Changes to a minibinder modelled against a peptidase from Pseudomonadota

The target peptidase had the sequence: MRKLLPLCFLIITKTVSADVSENLDYVYYTVNADPNDSLLSVLNKASPIKINNHTFHGLTKWYVKWNYRWFEQPDGRCKITKVTTTYTSSIKLPELTGADSAQEQAFNNYLTALRTHELGHYDIGKQAANVIDSGIASLPEMSSCKELEATANGLGYQILDEYKIKEKQYDADTGHGKTQGAWLGGGGSTTASAPP

The starting design, an 86-residue minibinder, had the sequence: MNVEKIDELLELAKKDPEFLKAILKKVEEGTATDEELFVAQEMAKSNEEARASMQRYKERREELRKEAAAKGEEFDSGSNFAKAFF

Here is the predicted structure of the unmutated complex.
């Protein structure tokens, strides 16, 4: 008597893999102290961060790279199977040399506040990368890969545009770091952090 | 990707048409780094040779997509980039 066991096919549904890898580099420029000059003046002279004839002391840049894989059905329907998103950032900050004890302490307080502000820009970009990653991973199956690609990339650029507005609002809310303590005095036109 | 490398490559590509041409050749051959591909995409916004090269790159990607579909294989979109400045 032959027993036939039913063959049970396990359908393993894999969720779309969505994860953001991060890389942050600090880049320092040298500022030489001068006992006959203010910290603000030596920072303004040494800083390479010049945007529209304005000098800044800190700058955050960030980039989001997204790659996705898809599977195209014989009928042309197309579905994302994996998303890989990389968040790359640099924070450019001053490094003081040759200062006396008083200038060094004032600089360290300023640098701490400036770094905090730049990390706020970093966090906004990290949020953008996470939203891009999960947004693309959540896209439904579409009738063609051309439609899917246009929708995925359009979503990425739309999210970028939204987070550029958040970047501007962050600088407006913090006075480019002034409300966070990134302020040395000496003029209303002095701005510690450059807009991204 | 490396931010300082992108800045360096972009500066050179803007100043030196032969440097840009070398990057575009790598893009079309599929041997460009992420930084080089990003620079090509940025230059395509204002440079007609870069724009034409990026169009040929996209056409090649479409051919590769059709090949993967014919084999019943997944296809990789290639790298897409966004930045927070300019």
């Amino acid at each position: 008597m032959r027993k036939l066991l039913p063959l049970c096919f396990l359908i393993i549904t894999k969720t779309v893999s969505a994860d953001v890898s991060e890389n942050l580099d600090y880049v320092y420029y040298t500022v030489n102290a001068d006992p006959n000059d203010s910290l603000l003046s030596v920072l303004n002279k040494a800083s390479p961060i010049k945007i529209n004839n304005h000098t800044f002391h800190g700058l955050t840049k960030w980039y989001v790279k997204w790659n996705y894989r898809w599977f195209e059905q014989p009928d042309g329907r197309c579905k994302i199977t994996k998303v890989t998103t990389t968040y790359t950032s640099s924070i450019k900050l001053p490094e003081l040399t040759g200062a006396d004890s008083a200038q060094e302490q004032a600089f360290n307080n300023y640098l701490t506040a400036l770094r905090t502000h730049e990390l706020g820009h970093y966090d906004i970009g990290k949020q953008a990368a996470n939203v891009i990653d999960s947004g693309i991973a959540s896209l439904p199956e579409m009738s063609s890969c051309k439609e899917l690609e246009a929708t995925a990339n359009g979503l990425g650029y739309q999210i970028l545009d939204e987070y550029k507005i958040k970047e501007k609002q962050y600088d407006a809310d913090t006075g480019h770091g002034k409300t966070q303590g990134a302020w040395l005095g000496g003029g209303g036109s002095t701005t510690a952090s450059a807009p991204p | 990707m490396n931010v300082e490398k992108i800045d360096e490559l972009l500066e050179l590509a803007k100043k030196d048409p032969e440097f840009l041409k070398a990057i575009l050749k790598k893009v079309e051959e599929g041997t460009a780094t992420d930084e080089e591909l990003f620079v090509a995409q940025e230059m395509a916004k204002s440079n007609e040779e870069a724009r034409a090269s990026m169009q040929r790159y996209k056409e090649r990607r479409e051919e590769l997509r059709k090949e993967a579909a014919a084999k019943g294989e997944e296809f990789d979109s290639g790298s897409n980039f966004a930045k927070a400045f300019f």

The site lay mainly along the target strand running from Lys61 to Glu72, flanked by helical residues including Asn153, Tyr157 and Leu160. Binder residues 75 to 84 followed this strand and paired with its backbone, while the binder's first helix lay over target Lys61, Tyr63 and Thr88 to Ser90. All structures and changes in binding described here were predicted, and none was measured. Each candidate was made from the best design so far and compared with it.

The first candidate, p.Ala82Phe, was computed to be unfavorable. In the binder's short strand, Ala82 had paired with the backbone of target Val64 and rested against Trp66 and Leu160. Phenylalanine kept the pairing and the Leu160 contact, but left Trp66 for Trp62, Tyr157 and Lys164. The ring may have been too large for the space that the methyl group occupied.

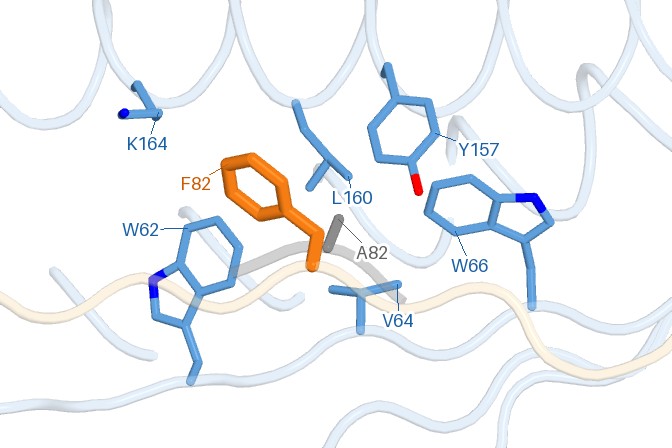
Binder p.Ala82Phe among target Trp62, Trp66, Tyr157 and Leu160, with the old side chain in gray, the new one in orange and target residues in blue. Dashes in these pictures mark polar contacts in a single prediction; the discussion ignores those that don't recur across predictions.

With p.Ala69Arg, in the binder's fourth helix, the score was essentially unchanged. Arginine preserved the packing against target Glu72 and added a salt bridge to it. Binder Arg65 already paired with that carboxylate, so another positive charge may have had little to add.

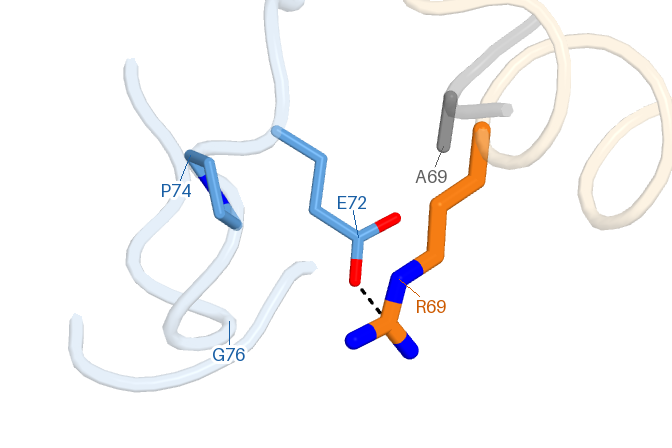
Binder p.Ala69Arg beside target Glu72.

The loop change p.Glu74Arg weakened the modelled interaction. Glutamate had formed a salt bridge with target Arg69 and a hydrogen bond with target Thr81. Arginine still lay against Phe71 and Thr81 but made neither polar link, and its positive charge was probably ill suited to the neighborhood of Arg69.

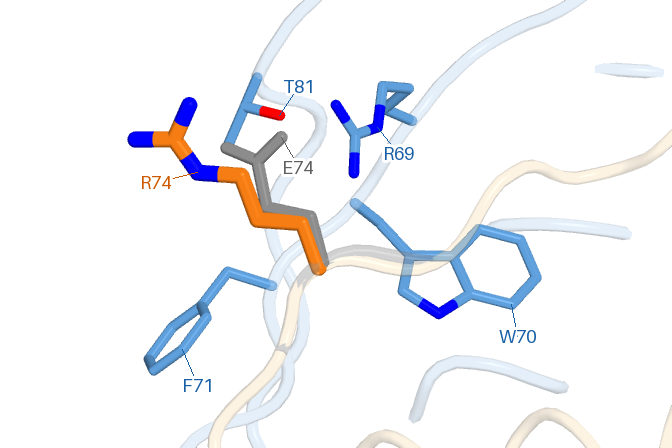
Binder p.Glu74Arg near target Arg69, Phe71 and Thr81.

The candidate p.Ala82Ile scored about level with the best design so far. Isoleucine kept alanine's contacts, including target Trp66, and added packing on Val64 and Tyr157, while binder Phe81 lost its backbone hydrogen bond to Tyr157. A compact, branched side chain, well suited to a strand, apparently fitted here without a net gain.

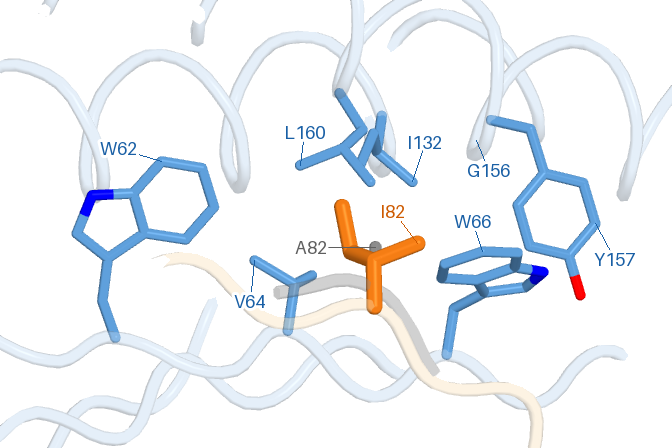
Binder p.Ala82Ile among target Val64, Trp66, Tyr157 and Leu160.

At the start of the same strand, p.Asn80Leu was inferior by the score. Asparagine had bonded to the backbone of target Trp66 through both main chain and side chain, and had also hydrogen-bonded to Asn153. Leucine lost these links and only grazed Tyr157, and neighboring binder residues 78 and 79 also gave up contacts. The loss of main-chain pairing suggested that the segment had been unseated.

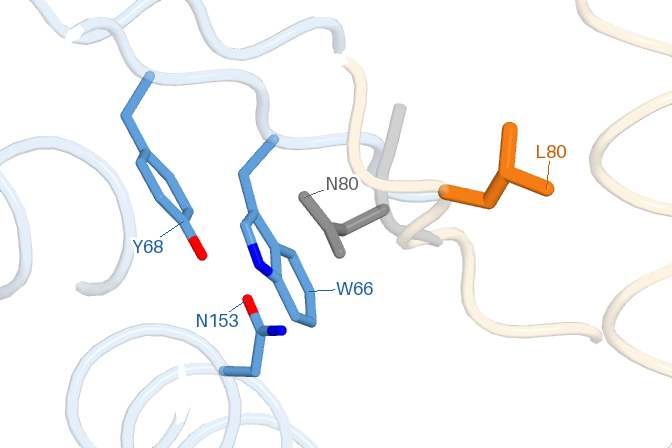
Binder p.Asn80Leu near target Trp66, Tyr68 and Asn153.

The loop change p.Phe75Arg was computed to be unfavorable. Like phenylalanine, arginine paired with the backbone of target Trp70 and packed against that residue, although binder Ser79 lost its hydrogen bond to Asn67. A flexible, charged chain may have been a poorer partner for the indole than a flat ring.

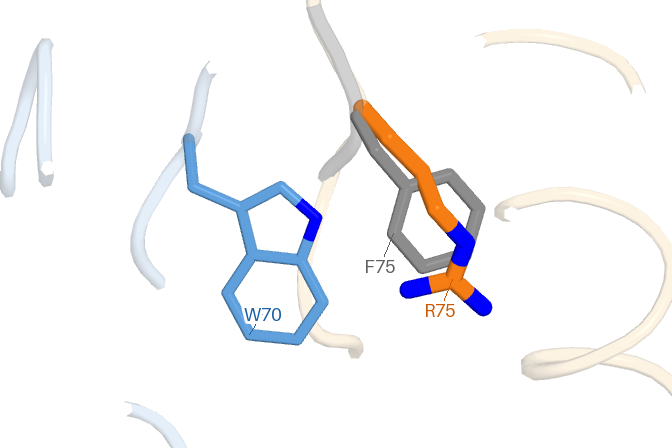
Binder p.Phe75Arg against target Trp70.

The modelled interaction became weaker when p.Asn2Met and p.Ala84Tyr were made together. Near the binder's amino terminus, methionine exchanged a glancing contact with target Asp25 for packing on Thr88. Just past the binder's strand, tyrosine retained alanine's pairing and packing with target Trp62 and reached Leu160. Binder Met1, meanwhile, left target Tyr63. These contacts did not explain the decline, and neither change was tested alone.

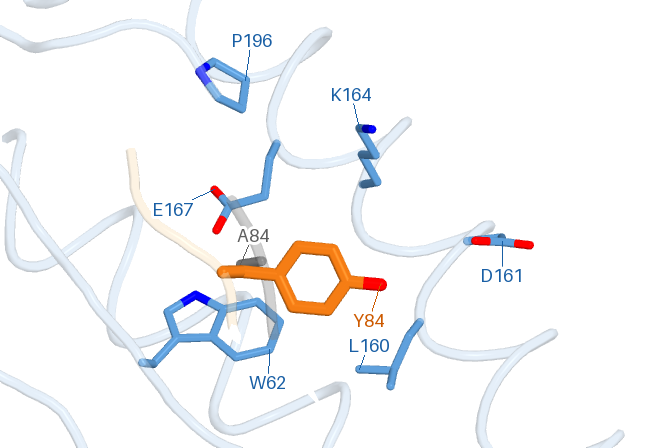
Binder p.Ala84Tyr near target Trp62, Leu160 and Lys164.

The charge reversal p.Glu73Arg made no appreciable difference to the score. Both side chains at this loop position merely brushed target Phe71, so charge probably mattered little here. Binder Arg65 lost its contact with target Cys145, evidently at little cost.

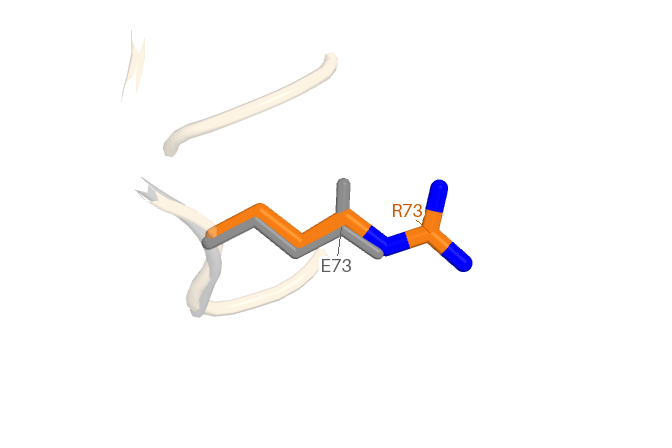
Binder p.Glu73Arg, with no target residue close enough to be drawn.

The candidate p.Ala82Met was inferior by the score. Methionine kept alanine's contacts with target Val64, Trp66 and Leu160 and added Tyr157, while binder Phe81 lost its hydrogen bond to that tyrosine. Isoleucine had done much the same without penalty, so contacts alone did not separate them. The position may have accepted short or branched groups more readily than the longer methionine and phenylalanine.

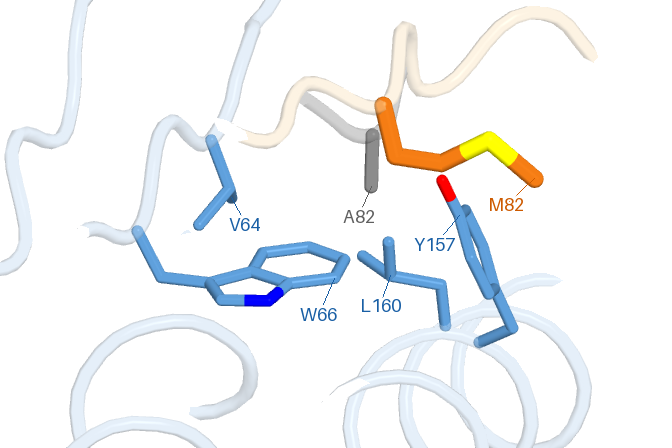
Binder p.Ala82Met among target Val64, Trp66, Tyr157 and Leu160.

With p.Phe75His, the modelled interaction stayed about as strong. Histidine maintained the backbone pairing and packing with target Trp70, and a further hydrogen bond involving the backbone appeared between them. Set beside the arginine result, this suggested that an aromatic ring suited the position, even a fairly polar one.

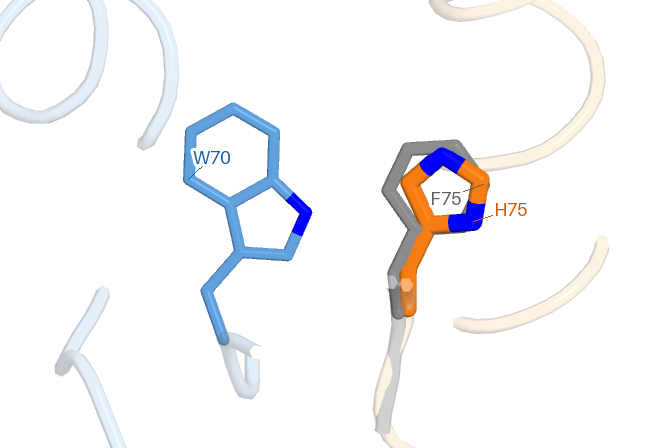
Binder p.Phe75His against target Trp70.

Just before the binder's strand, p.Ser79Glu was computed to be unfavorable. Serine had packed on target Lys65 and hydrogen-bonded to Asn67. Glutamate kept the packing but traded the hydrogen bond for a salt bridge with Lys65. Since binder Asp34 already paired with that lysine, the new bridge may have been worth less than the bond it replaced.

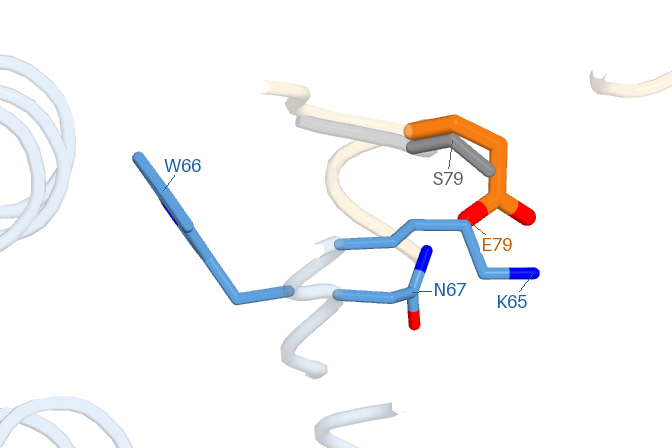
Binder p.Ser79Glu beside target Lys65 and Asn67.

Combining the loop changes p.Glu74Leu and p.Ser77Ala weakened the modelled interaction. Leucine packed on target Arg69, Phe71 and Thr81 but could not reproduce glutamate's salt bridge or hydrogen bond. Alanine kept the main-chain pairing with target Tyr68 and touched Trp70, but lacked the hydroxyl through which serine had also bonded to the Tyr68 backbone. Either loss could have been responsible.

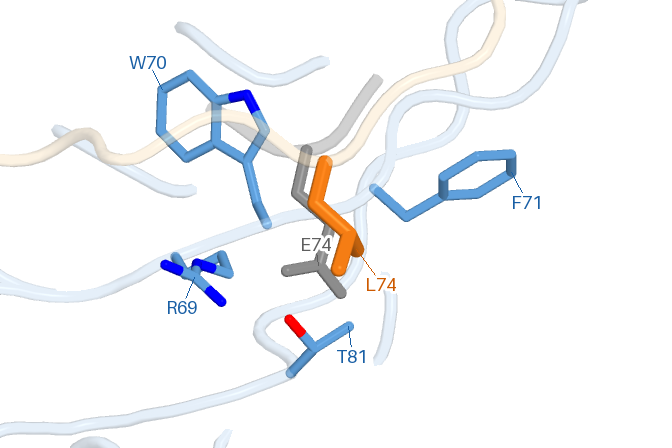
Binder p.Glu74Leu near target Arg69, Phe71 and Thr81.

The candidate p.Gly72Leu was far inferior by the score. Glycine had made only a faint contact with target Phe71, yet with leucine the binder could not be placed on the target with confidence. Glycine can adopt backbone angles that other residues resist, and the loop after the fourth helix may have needed that freedom, although no reliable structure was available to show it.

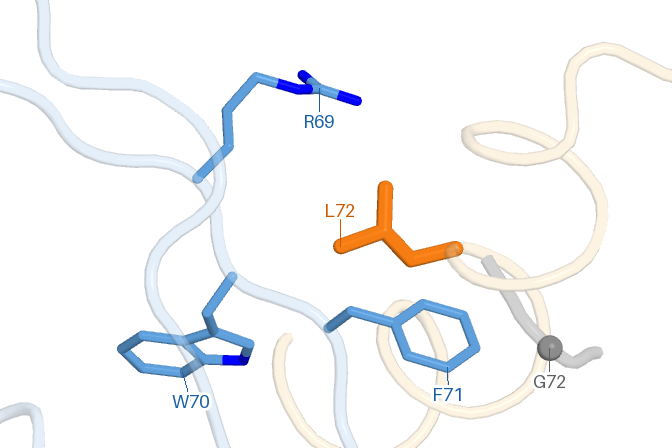
Binder p.Gly72Leu, laid onto the earlier design's pose, near target Arg69, Trp70 and Phe71.

The change p.Ser77Met was computed to be unfavorable. Methionine remained paired with target Tyr68 and reached Trp70 and Glu149, but serine's side-chain hydrogen bond was gone, as was the one from binder Asn80 to the Trp66 backbone. A small hydroxyl able to bond to the target's main chain seemed more useful here than extra packing.

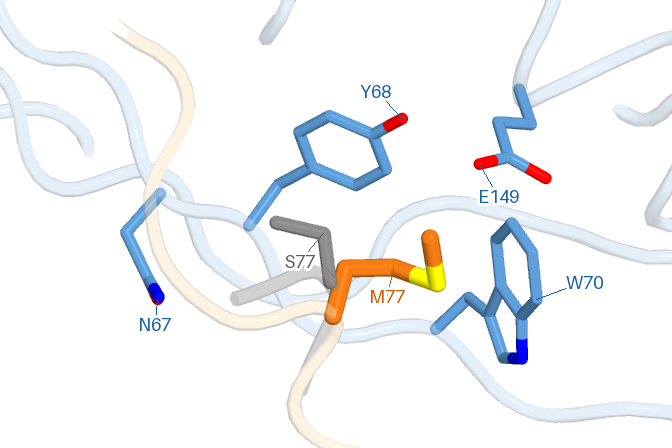
Binder p.Ser77Met near target Tyr68, Trp70 and Glu149.

In the binder's first helix, p.Ile6Ala left the score about where it was. Alanine still touched target Tyr63, and binder Glu4 gained a salt bridge with Lys61 and a hydrogen bond with Ser90, while binder Asn80 lost a bond to Trp66. The bulk of isoleucine appeared dispensable.

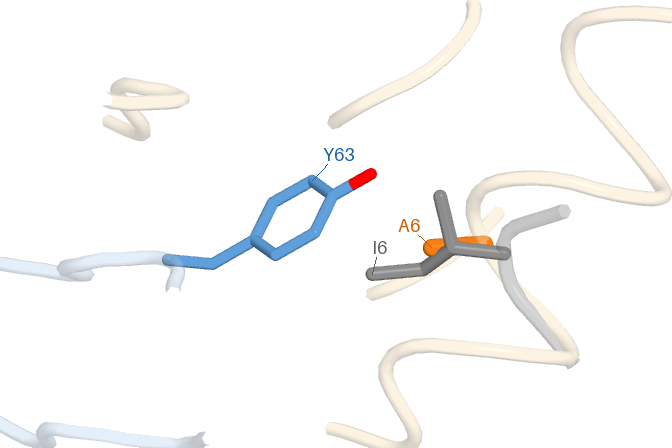
Binder p.Ile6Ala beside target Tyr63.

The pair p.Gly78Gln and p.Asn80Ile strengthened the modelled interaction, and this candidate became the best design so far. In the loop, glycine's backbone hydrogen bond to target Asn67 gave way to light contacts of glutamine with Trp66, Asn67 and Glu149. Isoleucine gave up asparagine's side-chain hydrogen bonds but, unlike leucine earlier, held the backbone pairing with target Trp66 while packing on it and on Tyr157. Branching close to the backbone favors strand geometry, which may explain the contrast. Neither change was tested alone, however, so the gain belonged to the pair.

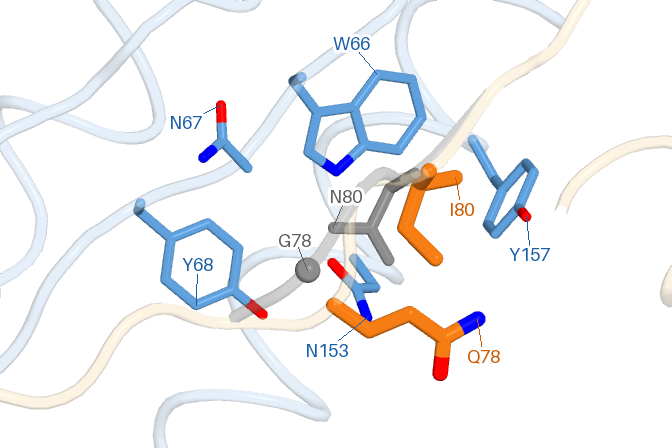
Binder p.Asn80Ile and p.Gly78Gln near target Trp66, Asn67, Asn153 and Tyr157.

Made on that new background, p.Phe38Ala was superior by the score and was also carried forward. Phenylalanine in the binder's third helix had packed on target Tyr63, whereas alanine had no persistent contact with the target. Binder Met1 gained packing on target Lys65, and binder Glu4 on Ser90. Removing the ring may have relieved crowding around Tyr63 and let the amino-terminal region settle.

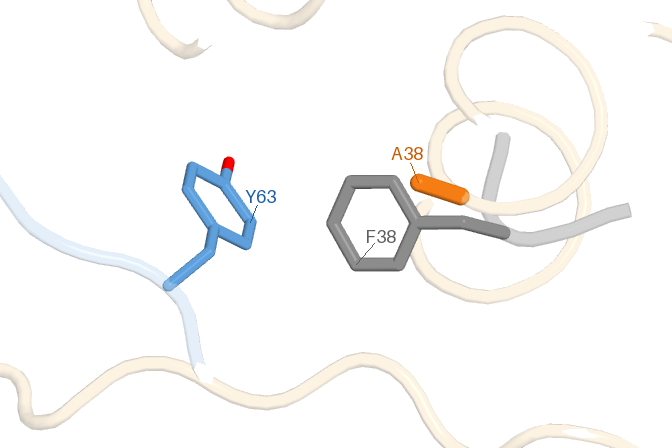
Binder p.Phe38Ala near target Tyr63.

Near the binder's carboxyl terminus, p.Phe85Trp was computed to be roughly neutral and was not retained. In the best design so far, phenylalanine only skimmed target Pro196, while tryptophan packed on Tyr63. Several binder residues already covered that tyrosine, perhaps leaving little to gain.

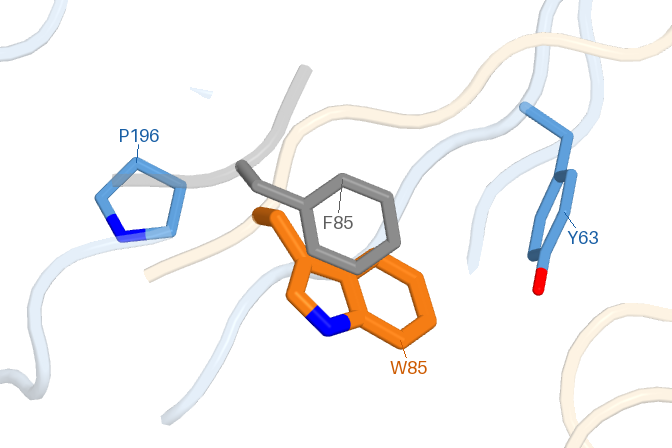
Binder p.Phe85Trp near target Tyr63 and Pro196.

The best design overall carried p.Phe38Ala, p.Gly78Gln and p.Asn80Ile. It was far superior to the starting design by the score, and its interface was predicted with confidence.

Its sequence was: MNVEKIDELLELAKKDPEFLKAILKKVEEGTATDEELAVAQEMAKSNEEARASMQRYKERREELRKEAAAKGEEFDSQSIFAKAFF

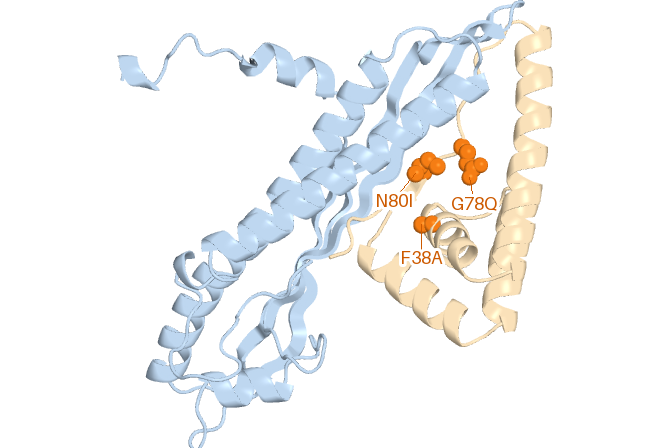
The final complex, with the target in pale blue, the binder in pale orange and side chains that differ from the start as orange spheres.

Taken together, the predictions favored a binder that paired its backbone with the target strand, through positions 75, 77, 80 and 82 opposite target Trp70, Tyr68, Trp66 and Val64. Along this stretch they favored an aromatic ring at 75, serine at 77 and 79 for hydrogen bonds to target Tyr68 and Asn67, isoleucine at 80 together with glutamine at 78, and alanine or isoleucine at 82. The preceding loop fared best with glycine at 72 and glutamate at 74, which kept its hydrogen bond to target Thr81 in the final model, though not its salt bridge.

Around that core, binder Val3 packed against target Lys61, Tyr63 and Thr88 to Ser90. Salt bridges joined binder Glu4 and Asp7 to target Lys61, Asp34 to Lys65, Asp76 to Arg69, and Arg65 to Glu72, although these binder positions were never varied. The predictions preferred alanine to phenylalanine at 38, and disfavored leucine at 72 or 80, arginine at 74 or 75, methionine at 77, glutamate at 79, and phenylalanine or methionine at 82. Added bulk or an extra salt bridge did not by itself improve predicted binding, and side chains that left the strand pairing and its nearby hydrogen bonds undisturbed appeared the safer choice.